# Point mutations in a minibinder against a Bacillota N-acetyltransferase domain-containing protein

The chosen site on this N-acetyltransferase domain-containing protein from Bacillota posed a mixed chemical problem. An exposed nonpolar patch lay beside a polar loop, with acidic and basic side chains nearby, so a binder had to cover hydrophobic surface while accommodating charges of both signs. All structures and binding effects described here were computed from models of the interface, and none was measured.

Target sequence: MQLKFYEETDRQLIEQYTITEQQLRYTKSPQDSIELAKVEASRHPVLALKEEKLVTFLVLHENEGVIPYSTNERAILIRSFSTDFHEQGKGYAKKALQLLPTFVQKYFPTINELVLSVDLPNIVAQELYKKCGFVDEGVRTKSYDEELIVMSYYLDGNKVD

Starting 77-residue minibinder: MSPRDREFQRRAEEIVRRAREELRAIGGGDPAAFAALKLKFRIVFMELLQEFPAEETIEFLKLKSEFYRRLSDLFRR

Co-folded model of the target and the binder:
Amino acid sequence: MQLKFYEETDRQLIEQYTITEQQLRYTKSPQDSIELAKVEASRHPVLALKEEKLVTFLVLHENEGVIPYSTNERAILIRSFSTDFHEQGKGYAKKALQLLPTFVQKYFPTINELVLSVDLPNIVAQELYKKCGFVDEGVRTKSYDEELIVMSYYLDGNKVD
Amino acid sequence: MSPRDREFQRRAEEIVRRAREELRAIGGGDPAAFAALKLKFRIVFMELLQEFPAEETIEFLKLKSEFYRRLSDLFRR
């Protein structure tokens, strides 16, 4: 599996990606995320490719994207995380999250923390994030009327002290 | 601009005004006071954004980005 930033030459991969209405209850589609990134430079769409097929999608969102989630100015937000409907149950979401710390360190060398939010009823995603080394330290935020769990992954440089 | 976006704009303008005023009051030459003030206004802006959960319209995203830049610029110097 390889992580890369979205480029316009990858558009056909996005068009072939299947995301269902059930998935869209918890996340944003790759197409919508890419359109937002065109108007907000702090959004960085990331593709997880298996043998040149798009299997998992996420956005790294820096700067103003992080503010509602963390006071750490060296944090970056993971958002719009999904796996292609036909590729679920193959461990691709887990593999993408396992590769992400090294990817972030390479392209965002000043970042020392990855943060994400997850809905309270989304137990499956919460368990996945915990298995990938994200921790729930009691931080909460709001989206509309729903309370969200904020989970953190600390990059190795942060934990040396 | 929606009434919700106008209310966000009014409150964000007040945050920037207060930040500028408090920066003038501490003057120059005290790095600890500067860092404390920077953290204070990051928290104030965080609390504002939590009251206005993203309805990710282009207009609202531009407002958030604008005030993020204005607040960041105040504390860069």

In the starting model, binder helix 2 lay across target I67 and P68 and reached the target loop from S70 to E73. The following binder loop approached target R43, R79, S143 and Y144, while helix 3 met target V39, N63 and E64. Each variant carried one binder mutation and was compared with its parent, the best design at that point.

## E56Q

In the presence of E56Q, predicted binding was greatly diminished. Binder E56, in the loop between helices 2 and 3, had formed salt bridges with target R43 and R79, and the variant gave no reliable pose. Glutamine has nearly the shape of glutamate but is neutral, which suggested that this basic patch called for a negative charge.

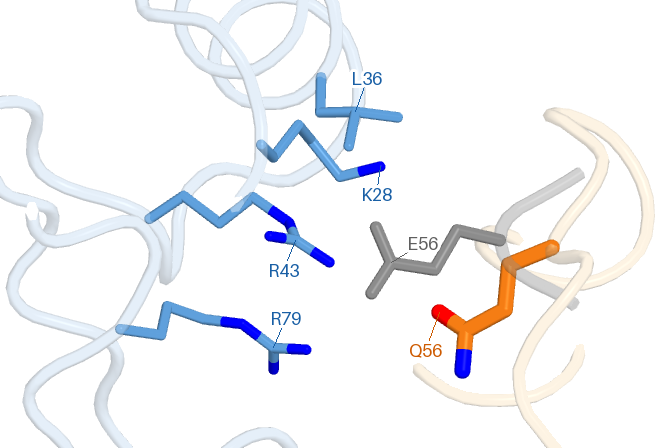
E56Q near target K28, R43 and R79, with the old side chain in gray, the new one in orange and target residues in blue. Here and below, any dashes link polar atoms that lie close in one sampled model; the text counts only contacts that most of the models share.

## R42S

R42S came out far behind the parent in the predictions. From helix 2, the arginine had rested against target I67, T71 and E73 and hydrogen-bonded to the backbone of S70, T71 and N72. The variant could not be placed with confidence, probably because serine is too short to supply either the packing or the multiple hydrogen bonds.

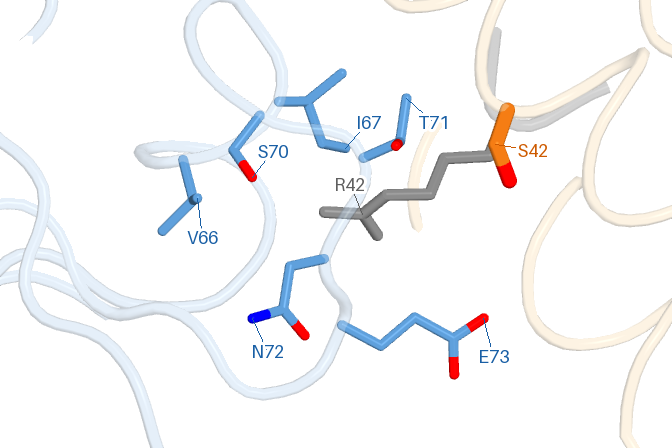
R42S with target I67 and the loop from S70 to E73.

## Y68K

Y68K severely impaired modelled binding. This helix 3 tyrosine had lain against target N63, E64 and I67 and hydrogen-bonded to N63. With lysine, no dependable binding mode emerged. Although a positive charge might have suited target E64, a flexible chain was apparently a poor substitute for the broad aromatic face.

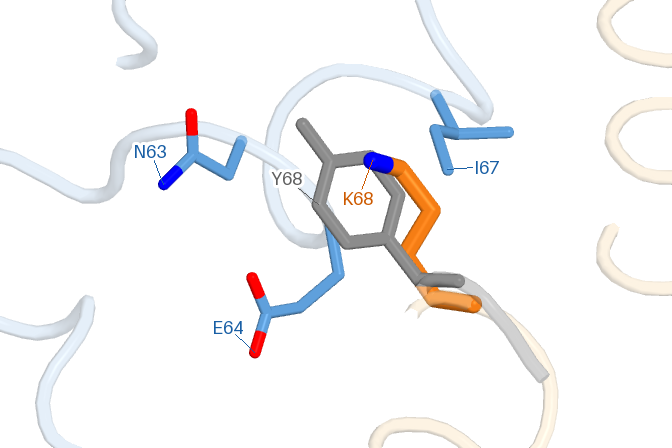
Y68K with target N63, E64 and I67.

## S65D

Under S65D, predicted affinity went down. The helix 3 serine had hydrogen-bonded to target E64, whereas aspartate placed a second carboxylate beside that residue. Exchanging a hydrogen-bond donor for a repelling charge was the likely cause.

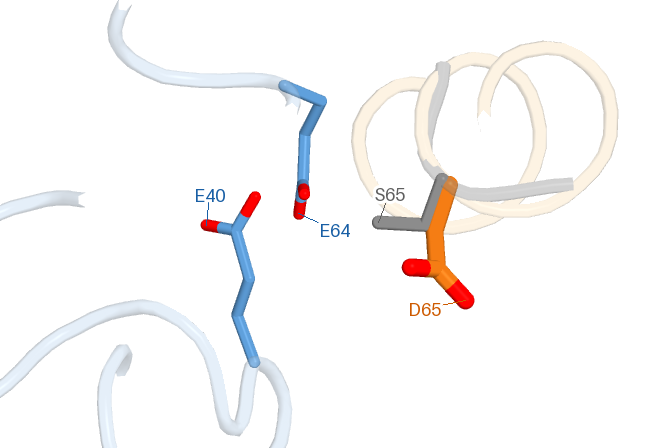
S65D with target E40 and E64.

## E56D

E56D had no appreciable effect on computed binding and was not retained. The shorter loop side chain lost the salt bridges to target R43 and R79 and only grazed target Y144. Given the result with glutamine, a negative charge near the basic patch seemed to matter more than direct ion pairing.

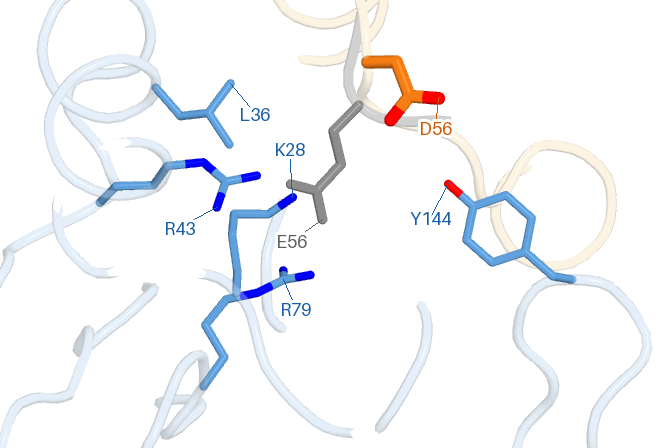
E56D with target K28, R43, R79 and Y144.

## Q50M

With Q50M, binding appeared much weaker in the model. The helix 2 glutamine had packed against target P68 and hydrogen-bonded to its backbone, while methionine merely brushed target T141 and K142. The backbone hydrogen bond from binder A54 to target Y144 also disappeared. Methionine has no polar donor, so the loss of an anchoring bond plausibly disturbed the adjacent binder loop.

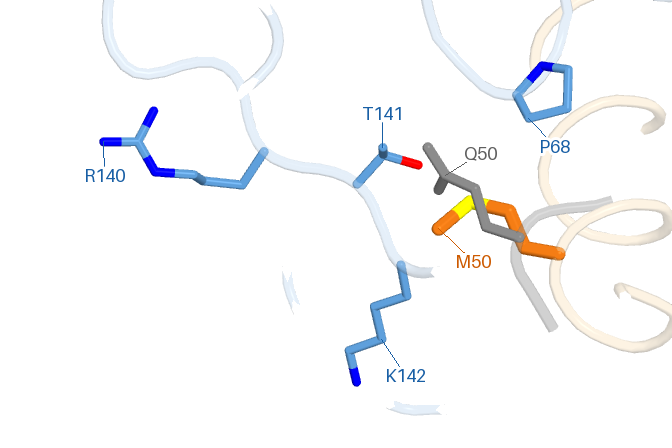
Q50M with target P68, T141 and K142.

## L61V

L61V was predicted to come out ahead of the parent and became the new parent. In helix 3, leucine had made only marginal contact with target L36, E40 and R43, whereas valine packed against E40. Binder K62 also settled against target V39, binder Q50 gained a backbone-to-backbone hydrogen bond with target Y144, and the backbone of binder A54 switched partners from target Y144 to S143. The smaller side chain may have let the helix seat more closely.

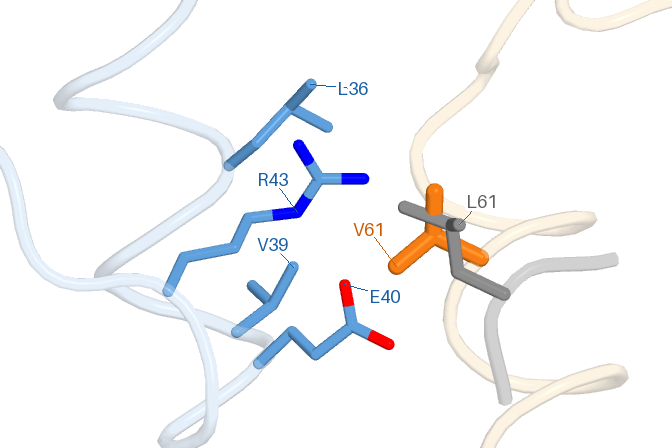
L61V with target L36, V39, E40 and R43.

## P53L

P53L improved modelled binding and was carried forward alongside L61V. The loop proline had contacted target Y144, whereas leucine packed against target P68, Y69 and S143, probably extending the nonpolar coverage provided by helix 2. The backbone bonds just gained by binder Q50 and A54 were lost, so the improvement did not require them. Binder K64 acquired a salt bridge with target E40, though it also approached the like charges of target R43 and R79.

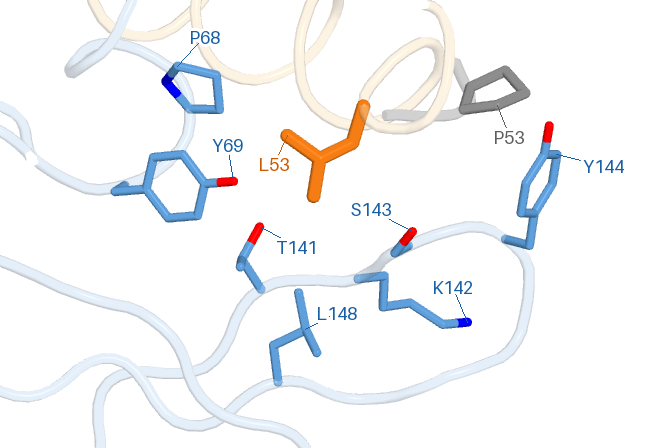
P53L with target P68, Y69, S143 and Y144.

## Y68F

Under Y68F, predicted affinity held steady, and the parent was kept. In this parent, the helix 3 tyrosine no longer hydrogen-bonded to target N63, and phenylalanine reproduced its packing against target N63, E64 and I67. A separate contact between binder L39 and target T71 lapsed. Together with Y68K, this pointed to the ring as the useful feature and the hydroxyl as dispensable.

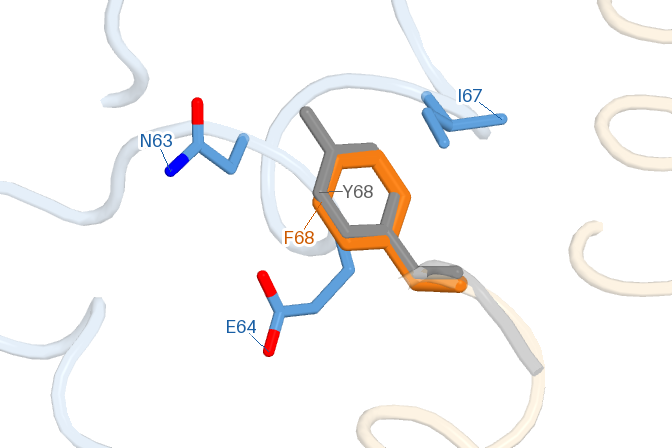
Y68F with target N63, E64 and I67.

## L49M

L49M left computed binding essentially unchanged and was not adopted. Both side chains packed from helix 2 against target I67 and P68, as expected for nonpolar residues of similar size. Binder K64 lost its salt bridge with target E40 but also moved away from target R79, changes that may have offset each other.

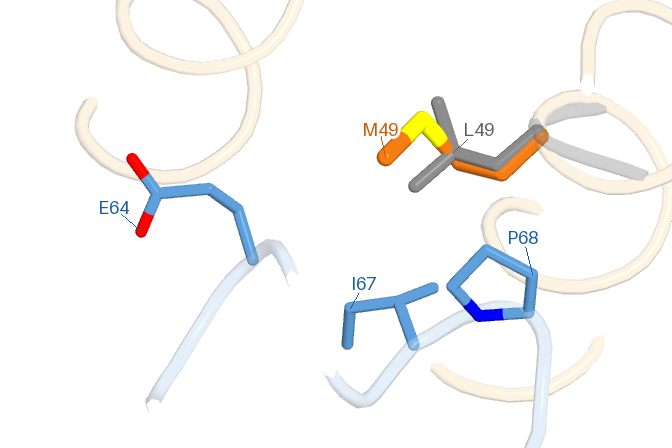
L49M with target E64, I67 and P68.

## L49N

In the presence of L49N, predicted binding appeared unaffected, so leucine stayed. Despite its polarity, asparagine still lay against target I67 and P68. Binder K64 shifted as in L49M, and binder S65 lost a hydrogen bond to target E40 while gaining packing against target E64. Position 49 thus seemed not to require a hydrophobic side chain.

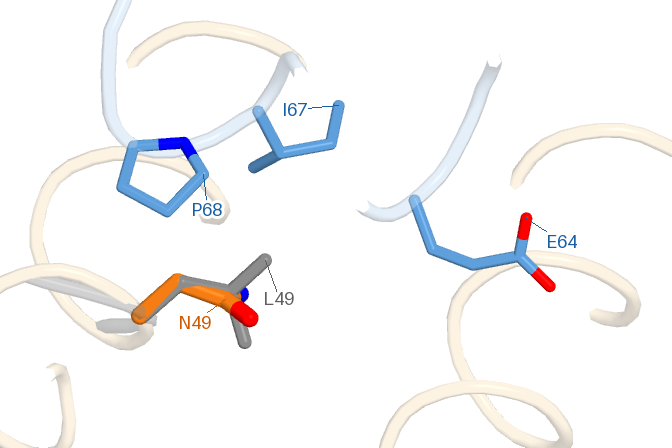
L49N with target E64, I67 and P68.

## K38R

K38R came out level with the parent in the predictions and was not kept. Lysine and arginine each formed a salt bridge from helix 2 to target E73, suggesting that either positive group could serve this exposed carboxylate.

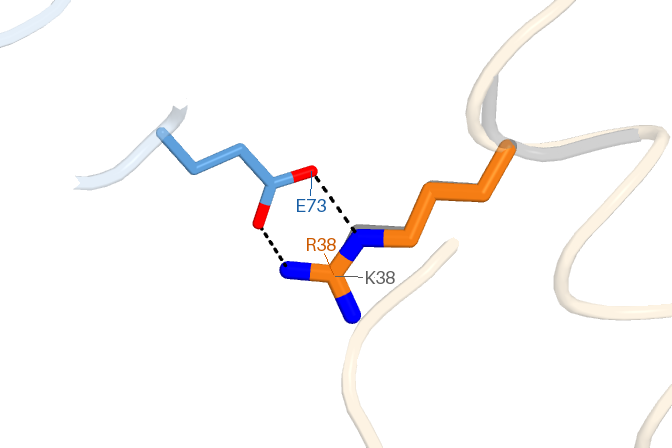
K38R with target E73.

## E56L

E56L sharply impaired modelled binding. In this parent, the loop glutamate paired with target K28 as well as R43 and R79, and the leucine variant yielded no trustworthy pose. A hydrocarbon side chain cannot compensate these charges. Both neutral replacements had now fared badly while aspartate was tolerated, supporting a need for negative charge.

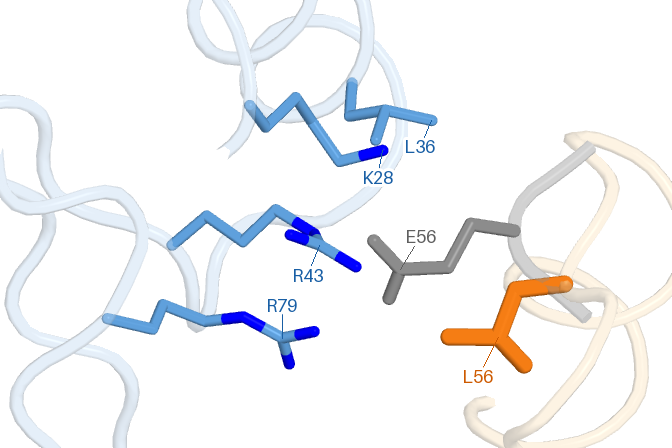
E56L, laid onto the pose of the earlier design, with target K28, R43 and R79.

## K38D

Under K38D, predicted affinity fell. The salt bridge from helix 2 to target E73 gave way to two neighboring negative charges. Binder L39 also lost contact with target T71, and binder R42 lost its hydrogen bond to the target S70 backbone. Repulsion may therefore have loosened this end of the helix.

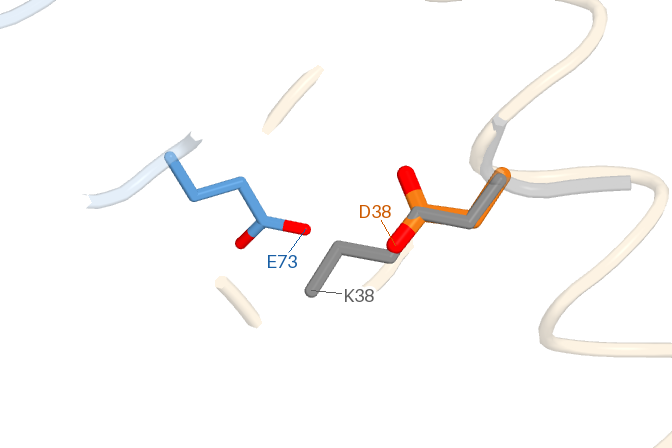
K38D with target E73.

## I43V

I43V had no clear effect on computed binding and was not retained. Both helix 2 side chains only skimmed target T71, so the missing methyl group presumably contributed little. The contact between binder L39 and target T71 again disappeared without evident cost.

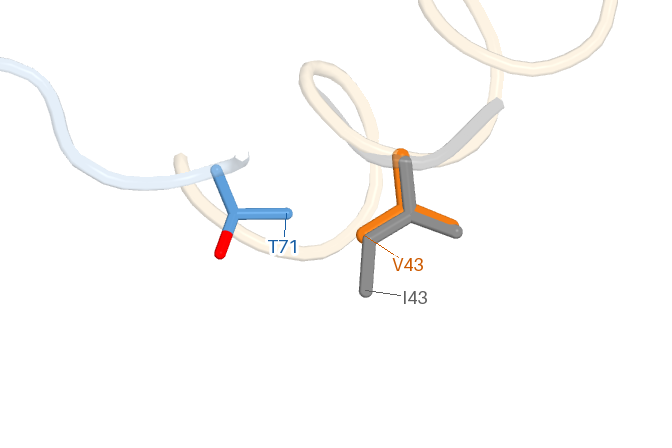
I43V with target T71.

## V44A

With V44A, modelled binding appeared unaltered, and the parent stood. Neither valine nor alanine at this helix 2 position made persistent contact with the target, consistent with a location outside the interface.

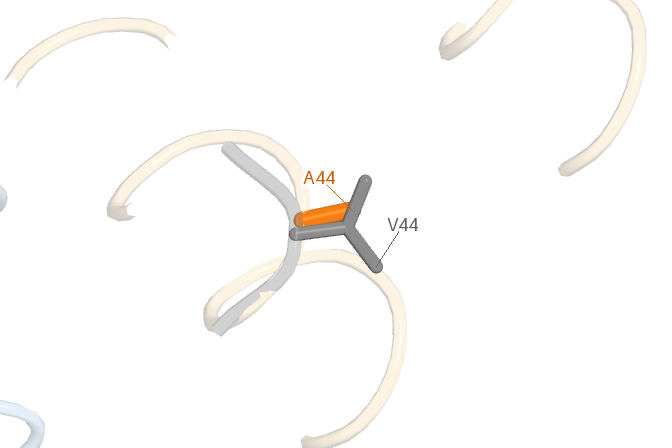
V44A, with no target residue close enough to be drawn.

## The best design and the preferences of the site

The best design combined L61V and P53L. It was predicted to bind far better than the starting minibinder, and its interface was modelled with confidence.

Final sequence: MSPRDREFQRRAEEIVRRAREELRAIGGGDPAAFAALKLKFRIVFMELLQEFLAEETIEFVKLKSEFYRRLSDLFRR

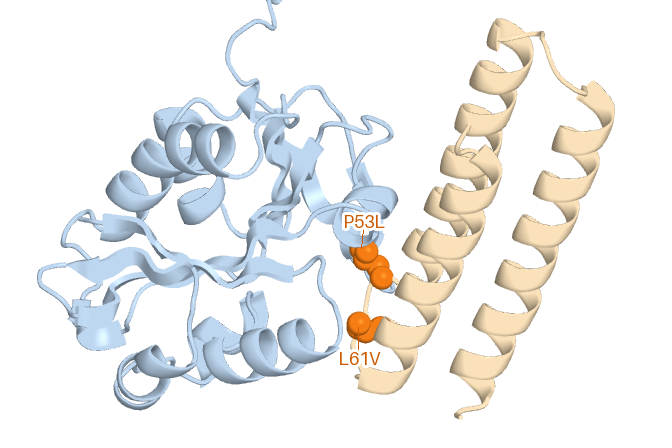
The final complex, with the target in pale blue, the binder in pale orange and the side chains that differ from the start as orange spheres.

The predictions favored a binder anchored by four side chains: arginine at position 42 against the target loop around T71, glutamine at 50 bonding to the target P68 backbone, an acidic residue at 56 facing target K28, R43 and R79, and an aromatic ring at 68 against target N63, E64 and I67. They also preferred leucine to proline at binder position 53, beside target P68 and Y69, and the compact valine to leucine at 61, beside target L36 and E40.

Either lysine or arginine suited binder position 38, and positions 43, 44 and 49 tolerated the replacements tried. The predictions argued against neutralizing position 56, truncating R42, removing the amide of Q50 or the ring at 68, and placing acids at 38 or 65, where they faced target E73 and E64, respectively.